Substitutions in an antibody Fv against a Paracoccus DUF4174 protein

The target was a DUF4174 domain-containing protein from Paracoccus.

Target sequence: MTRKTMTTLGAIVAALPAAAGELPVTPLTDALLQDLRWQARPVVILGLPDRVRDQIAAFQAASSALADREVVLLTDGPDAARLRDGSDLQVLLIGKDGGVKMSEAGMVDPDRIIGLIDAMPMRRRETR

Starting Fv, numbered sequentially along each chain: VH: QVQLVESGGGVVQPGGSLRLSCAASGFTFSTAFDHWVRQVPGKGLEWVAIIRYDGSGEYYADSVQGRFTISRDNSKKTLFLRMNSLRAEDTAVYYCAKALTSRQGFLYWGQGTLVTVSS VL: DIQMTQSPSTLSASVGDRVTITCRASQGIINALAWYQQKPGKAPKLLIYKASTLQSGVPSRFSGSGSGTEFTLTITSLQPEDFATYYCQQYGVGITFGQGTKVEIK

Modelled complex:
Amino acid sequence: MTRKTMTTLGAIVAALPAAAGELPVTPLTDALLQDLRWQARPVVILGLPDRVRDQIAAFQAASSALADREVVLLTDGPDAARLRDGSDLQVLLIGKDGGVKMSEAGMVDPDRIIGLIDAMPMRRRETR
Amino acid sequence: QVQLVESGGGVVQPGGSLRLSCAASGFTFSTAFDHWVRQVPGKGLEWVAIIRYDGSGEYYADSVQGRFTISRDNSKKTLFLRMNSLRAEDTAVYYCAKALTSRQGFLYWGQGTLVTVSS
Amino acid sequence: DIQMTQSPSTLSASVGDRVTITCRASQGIINALAWYQQKPGKAPKLLIYKASTLQSGVPSRFSGSGSGTEFTLTITSLQPEDFATYYCQQYGVGITFGQGTKVEIK
Repeated sequence: MTRKTMTTLGAIVAALPAAAGELPVTPLTDALLQDLRWQARPVVILGLPDRVRDQIAAFQAASSALADREVVLLTDGPDAARLRDGSDLQVLLIGKDGGVKMSEAGMVDPDRIIGLIDAMPMRRRETR
Repeated sequence: QVQLVESGGGVVQPGGSLRLSCAASGFTFSTAFDHWVRQVPGKGLEWVAIIRYDGSGEYYADSVQGRFTISRDNSKKTLFLRMNSLRAEDTAVYYCAKALTSRQGFLYWGQGTLVTVSS
Repeated sequence: DIQMTQSPSTLSASVGDRVTITCRASQGIINALAWYQQKPGKAPKLLIYKASTLQSGVPSRFSGSGSGTEFTLTITSLQPEDFATYYCQQYGVGITFGQGTKVEIK
């Protein structure tokens, strides 16, 4: 093992080189979601390619704040079908316990993600 | 041979505190996750808390949030559960348990230690 | 929270019987499900994880199946040492256990 539980989260960070502060973006699989349990908060971005690209760009503009909250960005992948609501753009926030904390159709402001995470009991324990 | 041994159980009044310990032996490297799981005598199992092997994150069931603290001393290979503000519904056998990865169930279990909260 | 419902709660069986226990999740958990055996006074013992993967050292008469919300543990030829209580446990969204199924001698 290269670092503590880094085989899942660290492999995402190490395998997807980012510009300073940019978040990696990875295709969703059920195996990846399970590996991220208790280690990260997946934000899943599904929909039409242009809409997903615009949403990713908005999240990258807040990459430092999202990374501090252990957010990882996931896009459409082999197992995404079971999460889709059918909208042109859908954003889901998944907590560290694996529960869907938010699922919204349409563009999501990064501050909404930040606000939801900051209200969680698990997040408050992380910053104590 | 992997062994987990819990200790620290006993009888305590409501509002009281206890600290449970779980001593681990026979491990050649750290497991990814350590847990506490409890079982009311004659009833089912309830997950209580998780801590990562390096101590960098801990999380709790809603029923114990704010009252219980899981912690770990890697130098002594010991897992702890500090229980404060104990209630009658916390009465249970408490097990420490270990999972090798987040994709697996609990492979290793201790023998359990009984906590009784009664006046 | 995901509720796990086992059926039946109690099952009477004889040595040699085929035994089937069902576990239903209130929401989909894909295959993040484990089965445990527990005997009186003992800790649970892991039998199966990922719904169908047999833990090392567990006899091949135990098998698991299912995905999503419906899961089954099967013992194909019940042995005297298999009389015990069996629990399912999900680990896809948080961690929750079923209420248990007691397998008793007929």

All structures and effects on binding described here were predicted by computation, not measured.

With light-chain Gly92 changed to Asn, the binder's predicted hold on the target loosened. This CDR-L3 position kept its backbone hydrogen bond to target Arg37, but the pose shifted. Light-chain Tyr91 and heavy-chain Ser102 lost their backbone hydrogen bonds to target Gln34, and new contacts nearby apparently did not compensate. The starting design remained the incumbent.

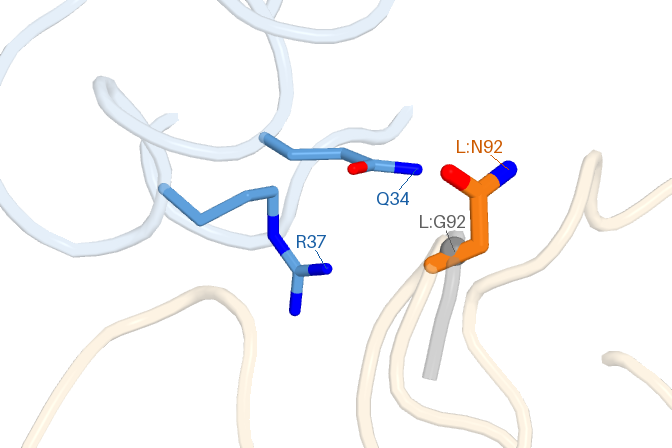
Light-chain Gly92 to Asn beside target Gln34 and Arg37, with the old side chain gray, the new one orange and target residues blue. Here and below, any dashes link polar atoms that lie close in one sampled model; some don't hold up in repeat predictions, and the text doesn't count them.

Bearing the heavy-chain Tyr53 to Val substitution, the binder was predicted to bind more strongly, and this candidate became the incumbent. Neither side chain at this CDR-H2 position touched the target consistently. Light-chain Val93 gained contact with target Gly99, but that distant change does not readily explain the improvement.

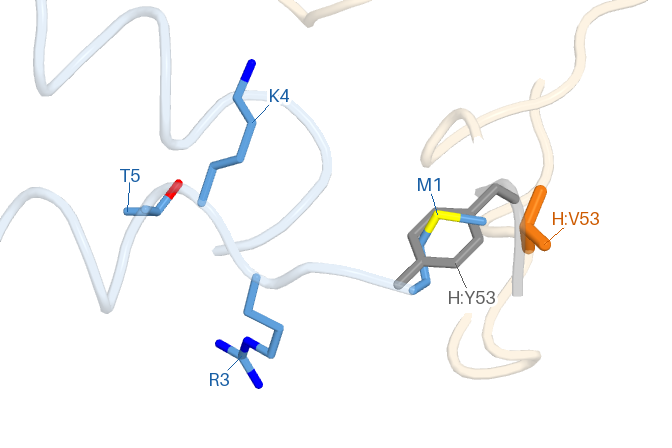
Heavy-chain Tyr53 to Val, with target Met1, Arg3, Lys4 and Thr5.

When heavy-chain Tyr59 was changed to Val, the prediction was far looser binding. This CDR-H2 tyrosine had rested against target Trp38, Lys96 and Met122 and hydrogen-bonded to Lys96 and Glu126. Valine offers neither a broad ring nor a hydroxyl, and the candidate could not be reliably placed on the target.

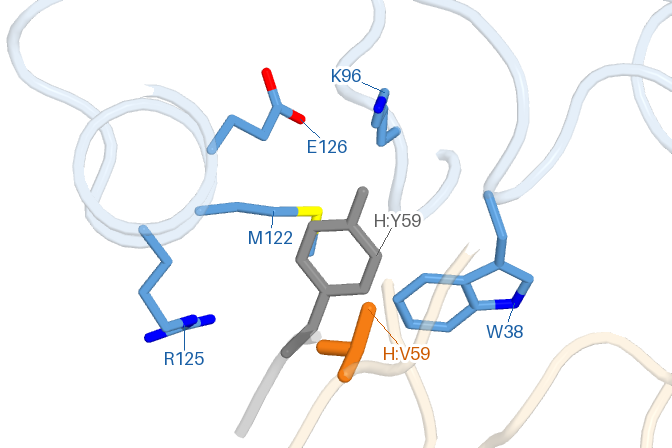
Heavy-chain Tyr59 to Val, with target Trp38, Lys96, Met122 and Glu126.

The sequence containing light-chain Tyr91 to Glu bound much more loosely in the model. Tyr91, in CDR-L3, had hydrogen-bonded through its backbone to target Gln34. Glutamate has the same backbone atoms, yet no dependable binding arrangement emerged, suggesting that the ring helped hold the loop in shape or that a charge was poorly tolerated here.

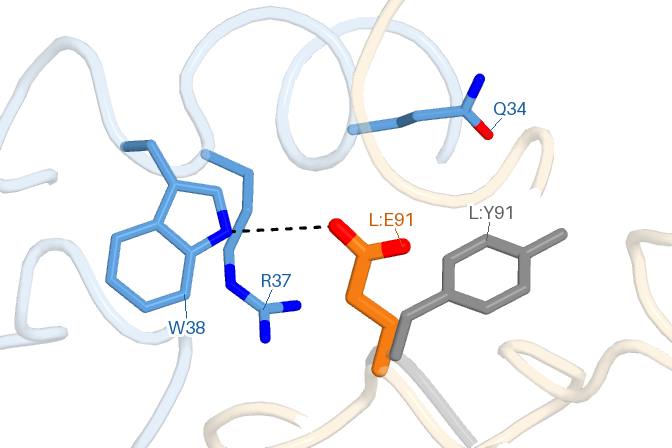
Light-chain Tyr91 to Glu, with target Gln34, Arg37 and Trp38.

Under heavy-chain Ser102 to Asn, the predicted interface became stronger, and the substitution was carried forward. The CDR-H3 serine had made its hydrogen bonds with target Gln34, whereas asparagine bonded to the backbone of target Asp35 and Arg37. Its longer amide side chain, both a donor and an acceptor, probably suited the backbone exposed where this target helix gives way to a loop. Heavy-chain Arg103 lost contact with Gln34 along the way.

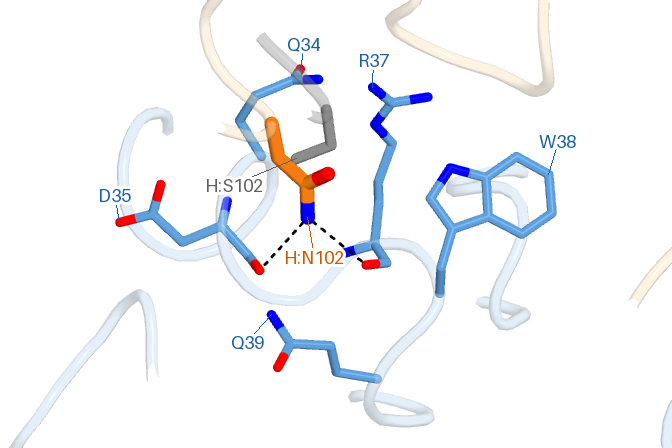
Heavy-chain Ser102 to Asn, with target Gln34, Asp35 and Arg37.

For the light-chain Val93 to Tyr variant, expected binding was far weaker than the incumbent's. The CDR-L3 valine had nestled against target Gly98 and Gly99, while tyrosine kept only Gly98. Glycines let a partner approach the backbone closely, and a compact side chain may have fitted there better than a long ring.

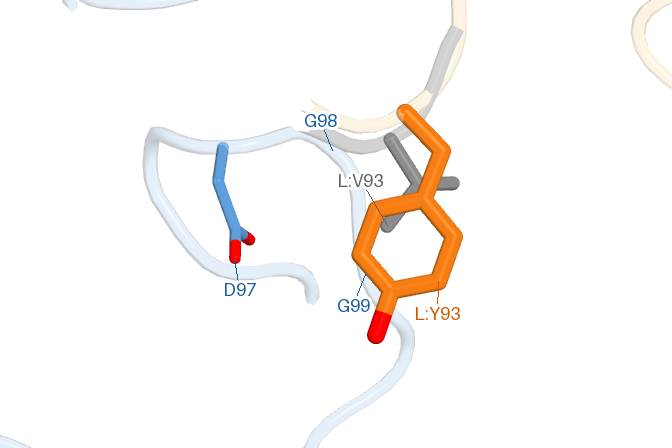
Light-chain Val93 to Tyr, with target Asp97, Gly98 and Gly99.

With heavy-chain Asn102 changed to Gln, the computed hold on the target was about the same, so Asn stayed. Glutamine kept the hydrogen bond to the backbone of target Arg37, leaned against Asp35 instead of bonding to it, and used its own backbone to bond to Gln34. The site seemed to accept an amide of either length.

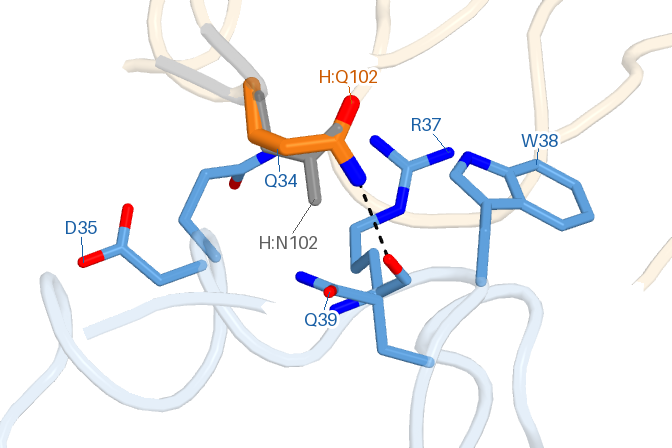
Heavy-chain Asn102 to Gln, with target Gln34, Asp35 and Arg37.

Bearing heavy-chain Tyr59 to Ile, the binder was predicted to bind far less strongly. As with valine, the model found no trustworthy placement. A somewhat larger branched hydrocarbon apparently could not replace the ring's contact with target Trp38, Lys96 and Met122, and it had no means of hydrogen-bonding to Lys96 or Glu126.

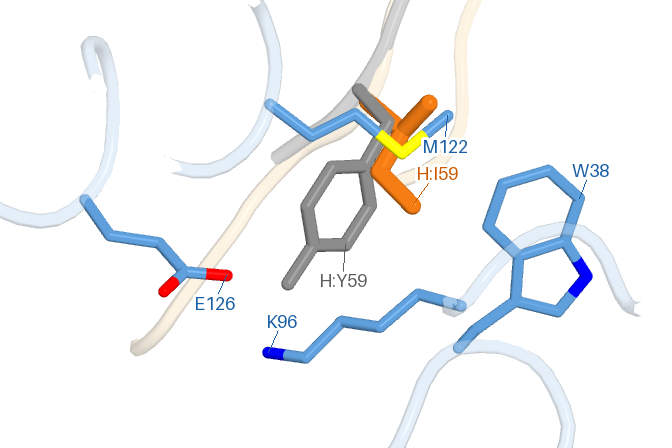
Heavy-chain Tyr59 to Ile, laid onto the earlier design's pose, with target Trp38, Lys96, Met122 and Glu126.

Introducing heavy-chain Ser30 to Pro gave looser predicted binding. The CDR-H1 serine had only grazed target Met1, Thr2, Thr5 and Met6, and proline made no lasting contact. So small a loss explains little, although proline's restricted backbone may have disturbed the loop.

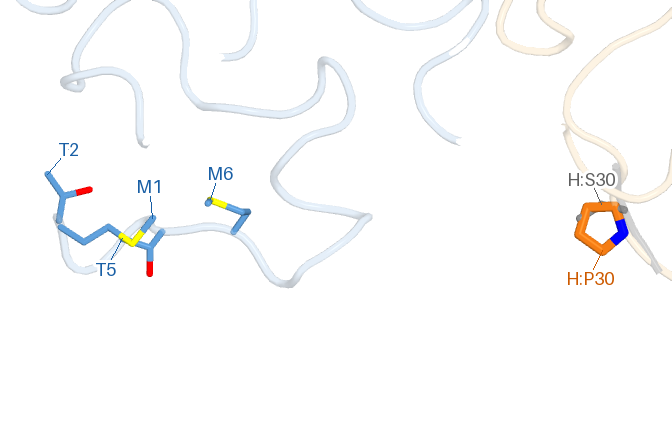
Heavy-chain Ser30 to Pro, with target Met1, Thr2, Thr5 and Met6.

The sequence containing light-chain Ala32 to Trp was predicted to bind more tightly and became the incumbent. The CDR-L1 alanine had scarcely reached target Gln34, but tryptophan lay against it and hydrogen-bonded to it. Heavy-chain Asn102 also gained close contact with Gln34 and a hydrogen bond to its backbone, while heavy-chain Arg103 left target Ala31. The large indole probably filled spare room, helping both chains enclose the glutamine.

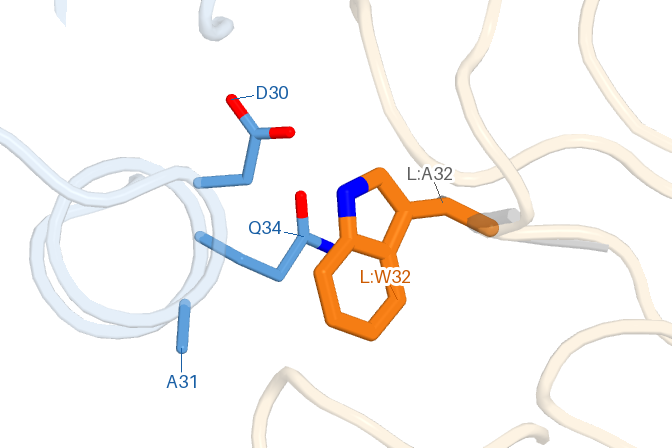
Light-chain Ala32 to Trp, with target Asp30, Ala31 and Gln34.

Under light-chain Trp32 to Asn, the modelled interface became much weaker. Asparagine still touched and hydrogen-bonded to target Gln34, but heavy-chain Asn102 no longer pressed against that residue, and heavy-chain Arg103 returned to target Ala31. A hydrogen bond alone therefore seemed insufficient, pointing to the indole's size as the useful feature.

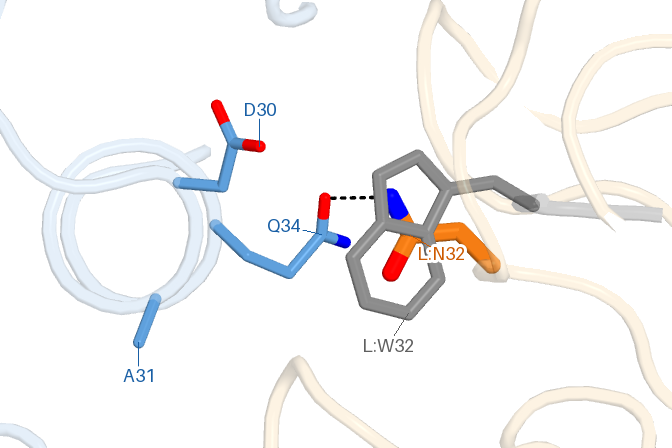
Light-chain Trp32 to Asn, with target Asp30, Ala31 and Gln34.

For the heavy-chain Phe33 to Asp variant, expected binding fell far below the incumbent's. The CDR-H1 phenylalanine had covered target Trp38 and Gln39, and with aspartate the binder's position became uncertain. A short, charged group was likely a poor partner for the tryptophan, since it offers little nonpolar surface and is costly to remove from water.

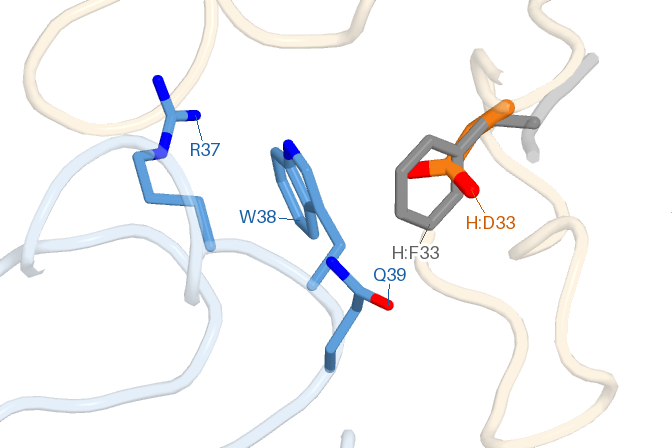
Heavy-chain Phe33 to Asp, laid onto the earlier design's pose, with target Arg37, Trp38 and Gln39.

With heavy-chain Arg52 changed to Lys, the predicted hold was essentially unchanged, and Arg was retained. The CDR-H2 arginine had touched target Gln39 and formed a salt bridge with Glu70, while sitting near the like-charged Lys96. Lysine kept only that unfavorable proximity, and light-chain Ile95 lost contact with target Trp38. The contacts do not explain the even result, but it suggests that the salt bridge contributed little overall.

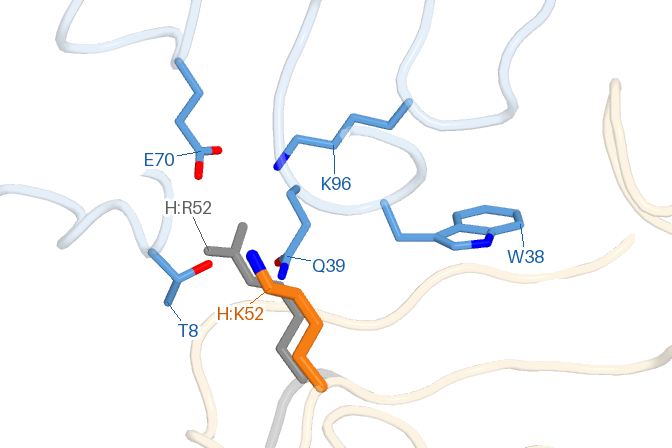
Heavy-chain Arg52 to Lys, with target Gln39, Glu70 and Lys96.

Bearing light-chain Gly92 to Tyr, the binder bound far less strongly in the prediction. The glycine had lightly brushed target Gln34, Arg37, Asp97 and Gly98. The pose shifted, with tyrosine touching target Ala67 and hydrogen-bonding to the backbone of Ala67 and Val71, while light-chain Ile95 came away from target Trp38. Both asparagine and tyrosine had now displaced the binder, suggesting that this position lacked room for their side chains or needed glycine's flexibility.

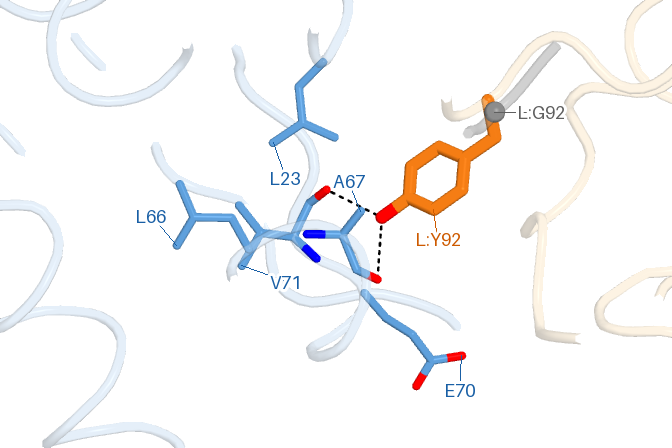
Light-chain Gly92 to Tyr, with the old binder laid onto the new pose, beside target Ala67, Glu70 and Val71.

When heavy-chain Tyr59 was changed to Met, predicted binding was far looser, and no reliable complex emerged. Methionine is longer and more flexible than valine or isoleucine, but it too lacks the ring that met target Trp38 and the hydroxyl available to Lys96 and Glu126. These candidates could not tell which feature mattered more, since each removed both.

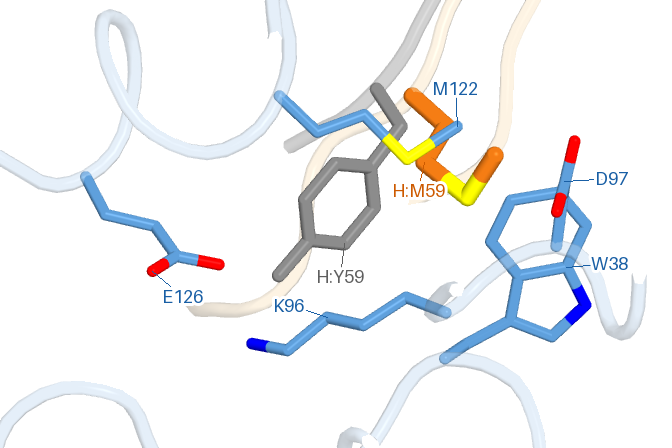
Heavy-chain Tyr59 to Met, laid onto the earlier design's pose, with target Trp38, Lys96, Met122 and Glu126.

The sequence containing light-chain Tyr91 to Arg was computed to bind much more loosely. Tyrosine's backbone had by now bonded to both target Gln34 and Arg37, but the arginine candidate had no well-defined placement. Since either charge fared badly, the likelier explanation was a need for an uncharged, perhaps aromatic, residue to support the loop.

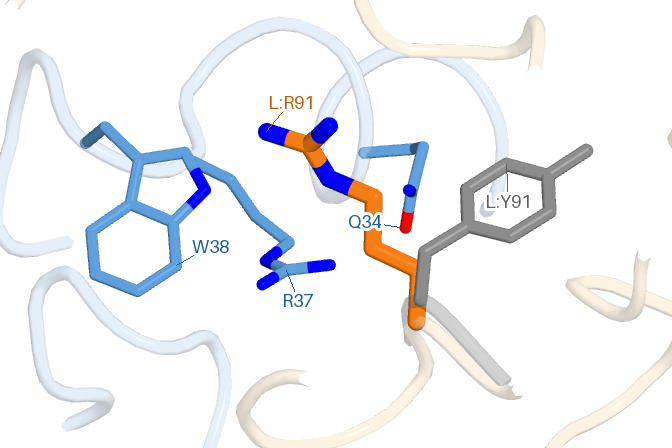
Light-chain Tyr91 to Arg, laid onto the earlier design's pose, with target Gln34, Arg37 and Trp38.

Under heavy-chain Arg103 to Lys, the predicted interface became neither clearly stronger nor weaker, and the incumbent stood. Lysine preserved this CDR-H3 position's salt bridge with target Asp35 and also lay along Ala31, Gln34 and Asp35. Either positive side chain appeared to serve, with no evident benefit from the extra contact.

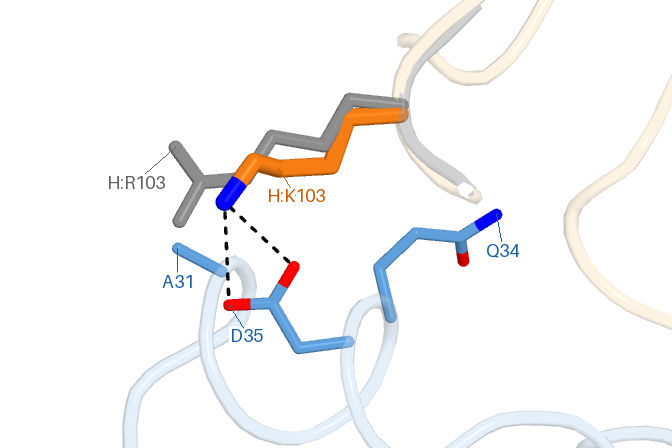
Heavy-chain Arg103 to Lys, with target Ala31, Gln34 and Asp35.

The best design overall combined heavy-chain Tyr53 to Val, heavy-chain Ser102 to Asn and light-chain Ala32 to Trp. It was predicted to bind far better than the starting Fv, with a confidently modelled interface.

Final sequence: VH: QVQLVESGGGVVQPGGSLRLSCAASGFTFSTAFDHWVRQVPGKGLEWVAIIRVDGSGEYYADSVQGRFTISRDNSKKTLFLRMNSLRAEDTAVYYCAKALTNRQGFLYWGQGTLVTVSS VL: DIQMTQSPSTLSASVGDRVTITCRASQGIINWLAWYQQKPGKAPKLLIYKASTLQSGVPSRFSGSGSGTEFTLTITSLQPEDFATYYCQQYGVGITFGQGTKVEIK

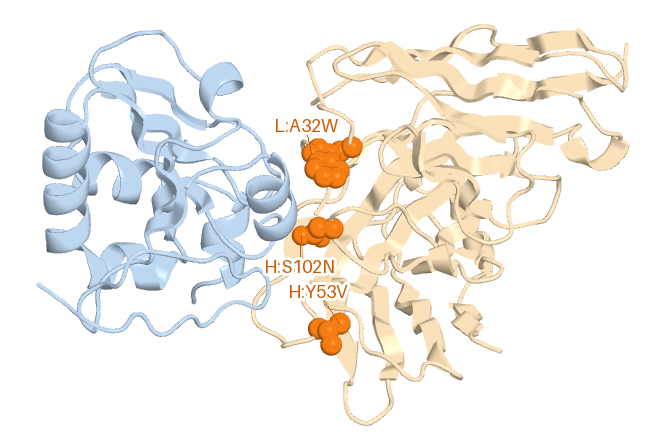
The final complex, with the target pale blue, the binder pale orange and side chains that differ from the start as orange spheres.

The predictions favored a binder that surrounded target Trp38 and Gln34. Around Trp38, they favored keeping heavy-chain Phe33 and Tyr59, the latter also reaching target Lys96, Met122 and Glu126. Heavy-chain Trp47 and Ile50 and light-chain Ile95 completed that nonpolar surface, though they were never varied. Around Gln34, they favored a large ring at light-chain 32, an amide at heavy-chain 102 to bond with the target backbone, and tyrosine at light-chain 91. Arg or Lys at heavy-chain 103 paired with target Asp35, and either was tolerated at heavy-chain 52. Val was preferred to Tyr at heavy-chain 53, for reasons that remained unclear.

Near target Asp97 to Gly99, the predictions favored a compact CDR-L3, with Gly92 and Val93 beside the backbone-bonding Gly94. They disfavored added bulk at light-chain 92 or 93, charge at light-chain 91 or heavy-chain 33, aliphatic replacements for heavy-chain Tyr59, and proline at heavy-chain 30.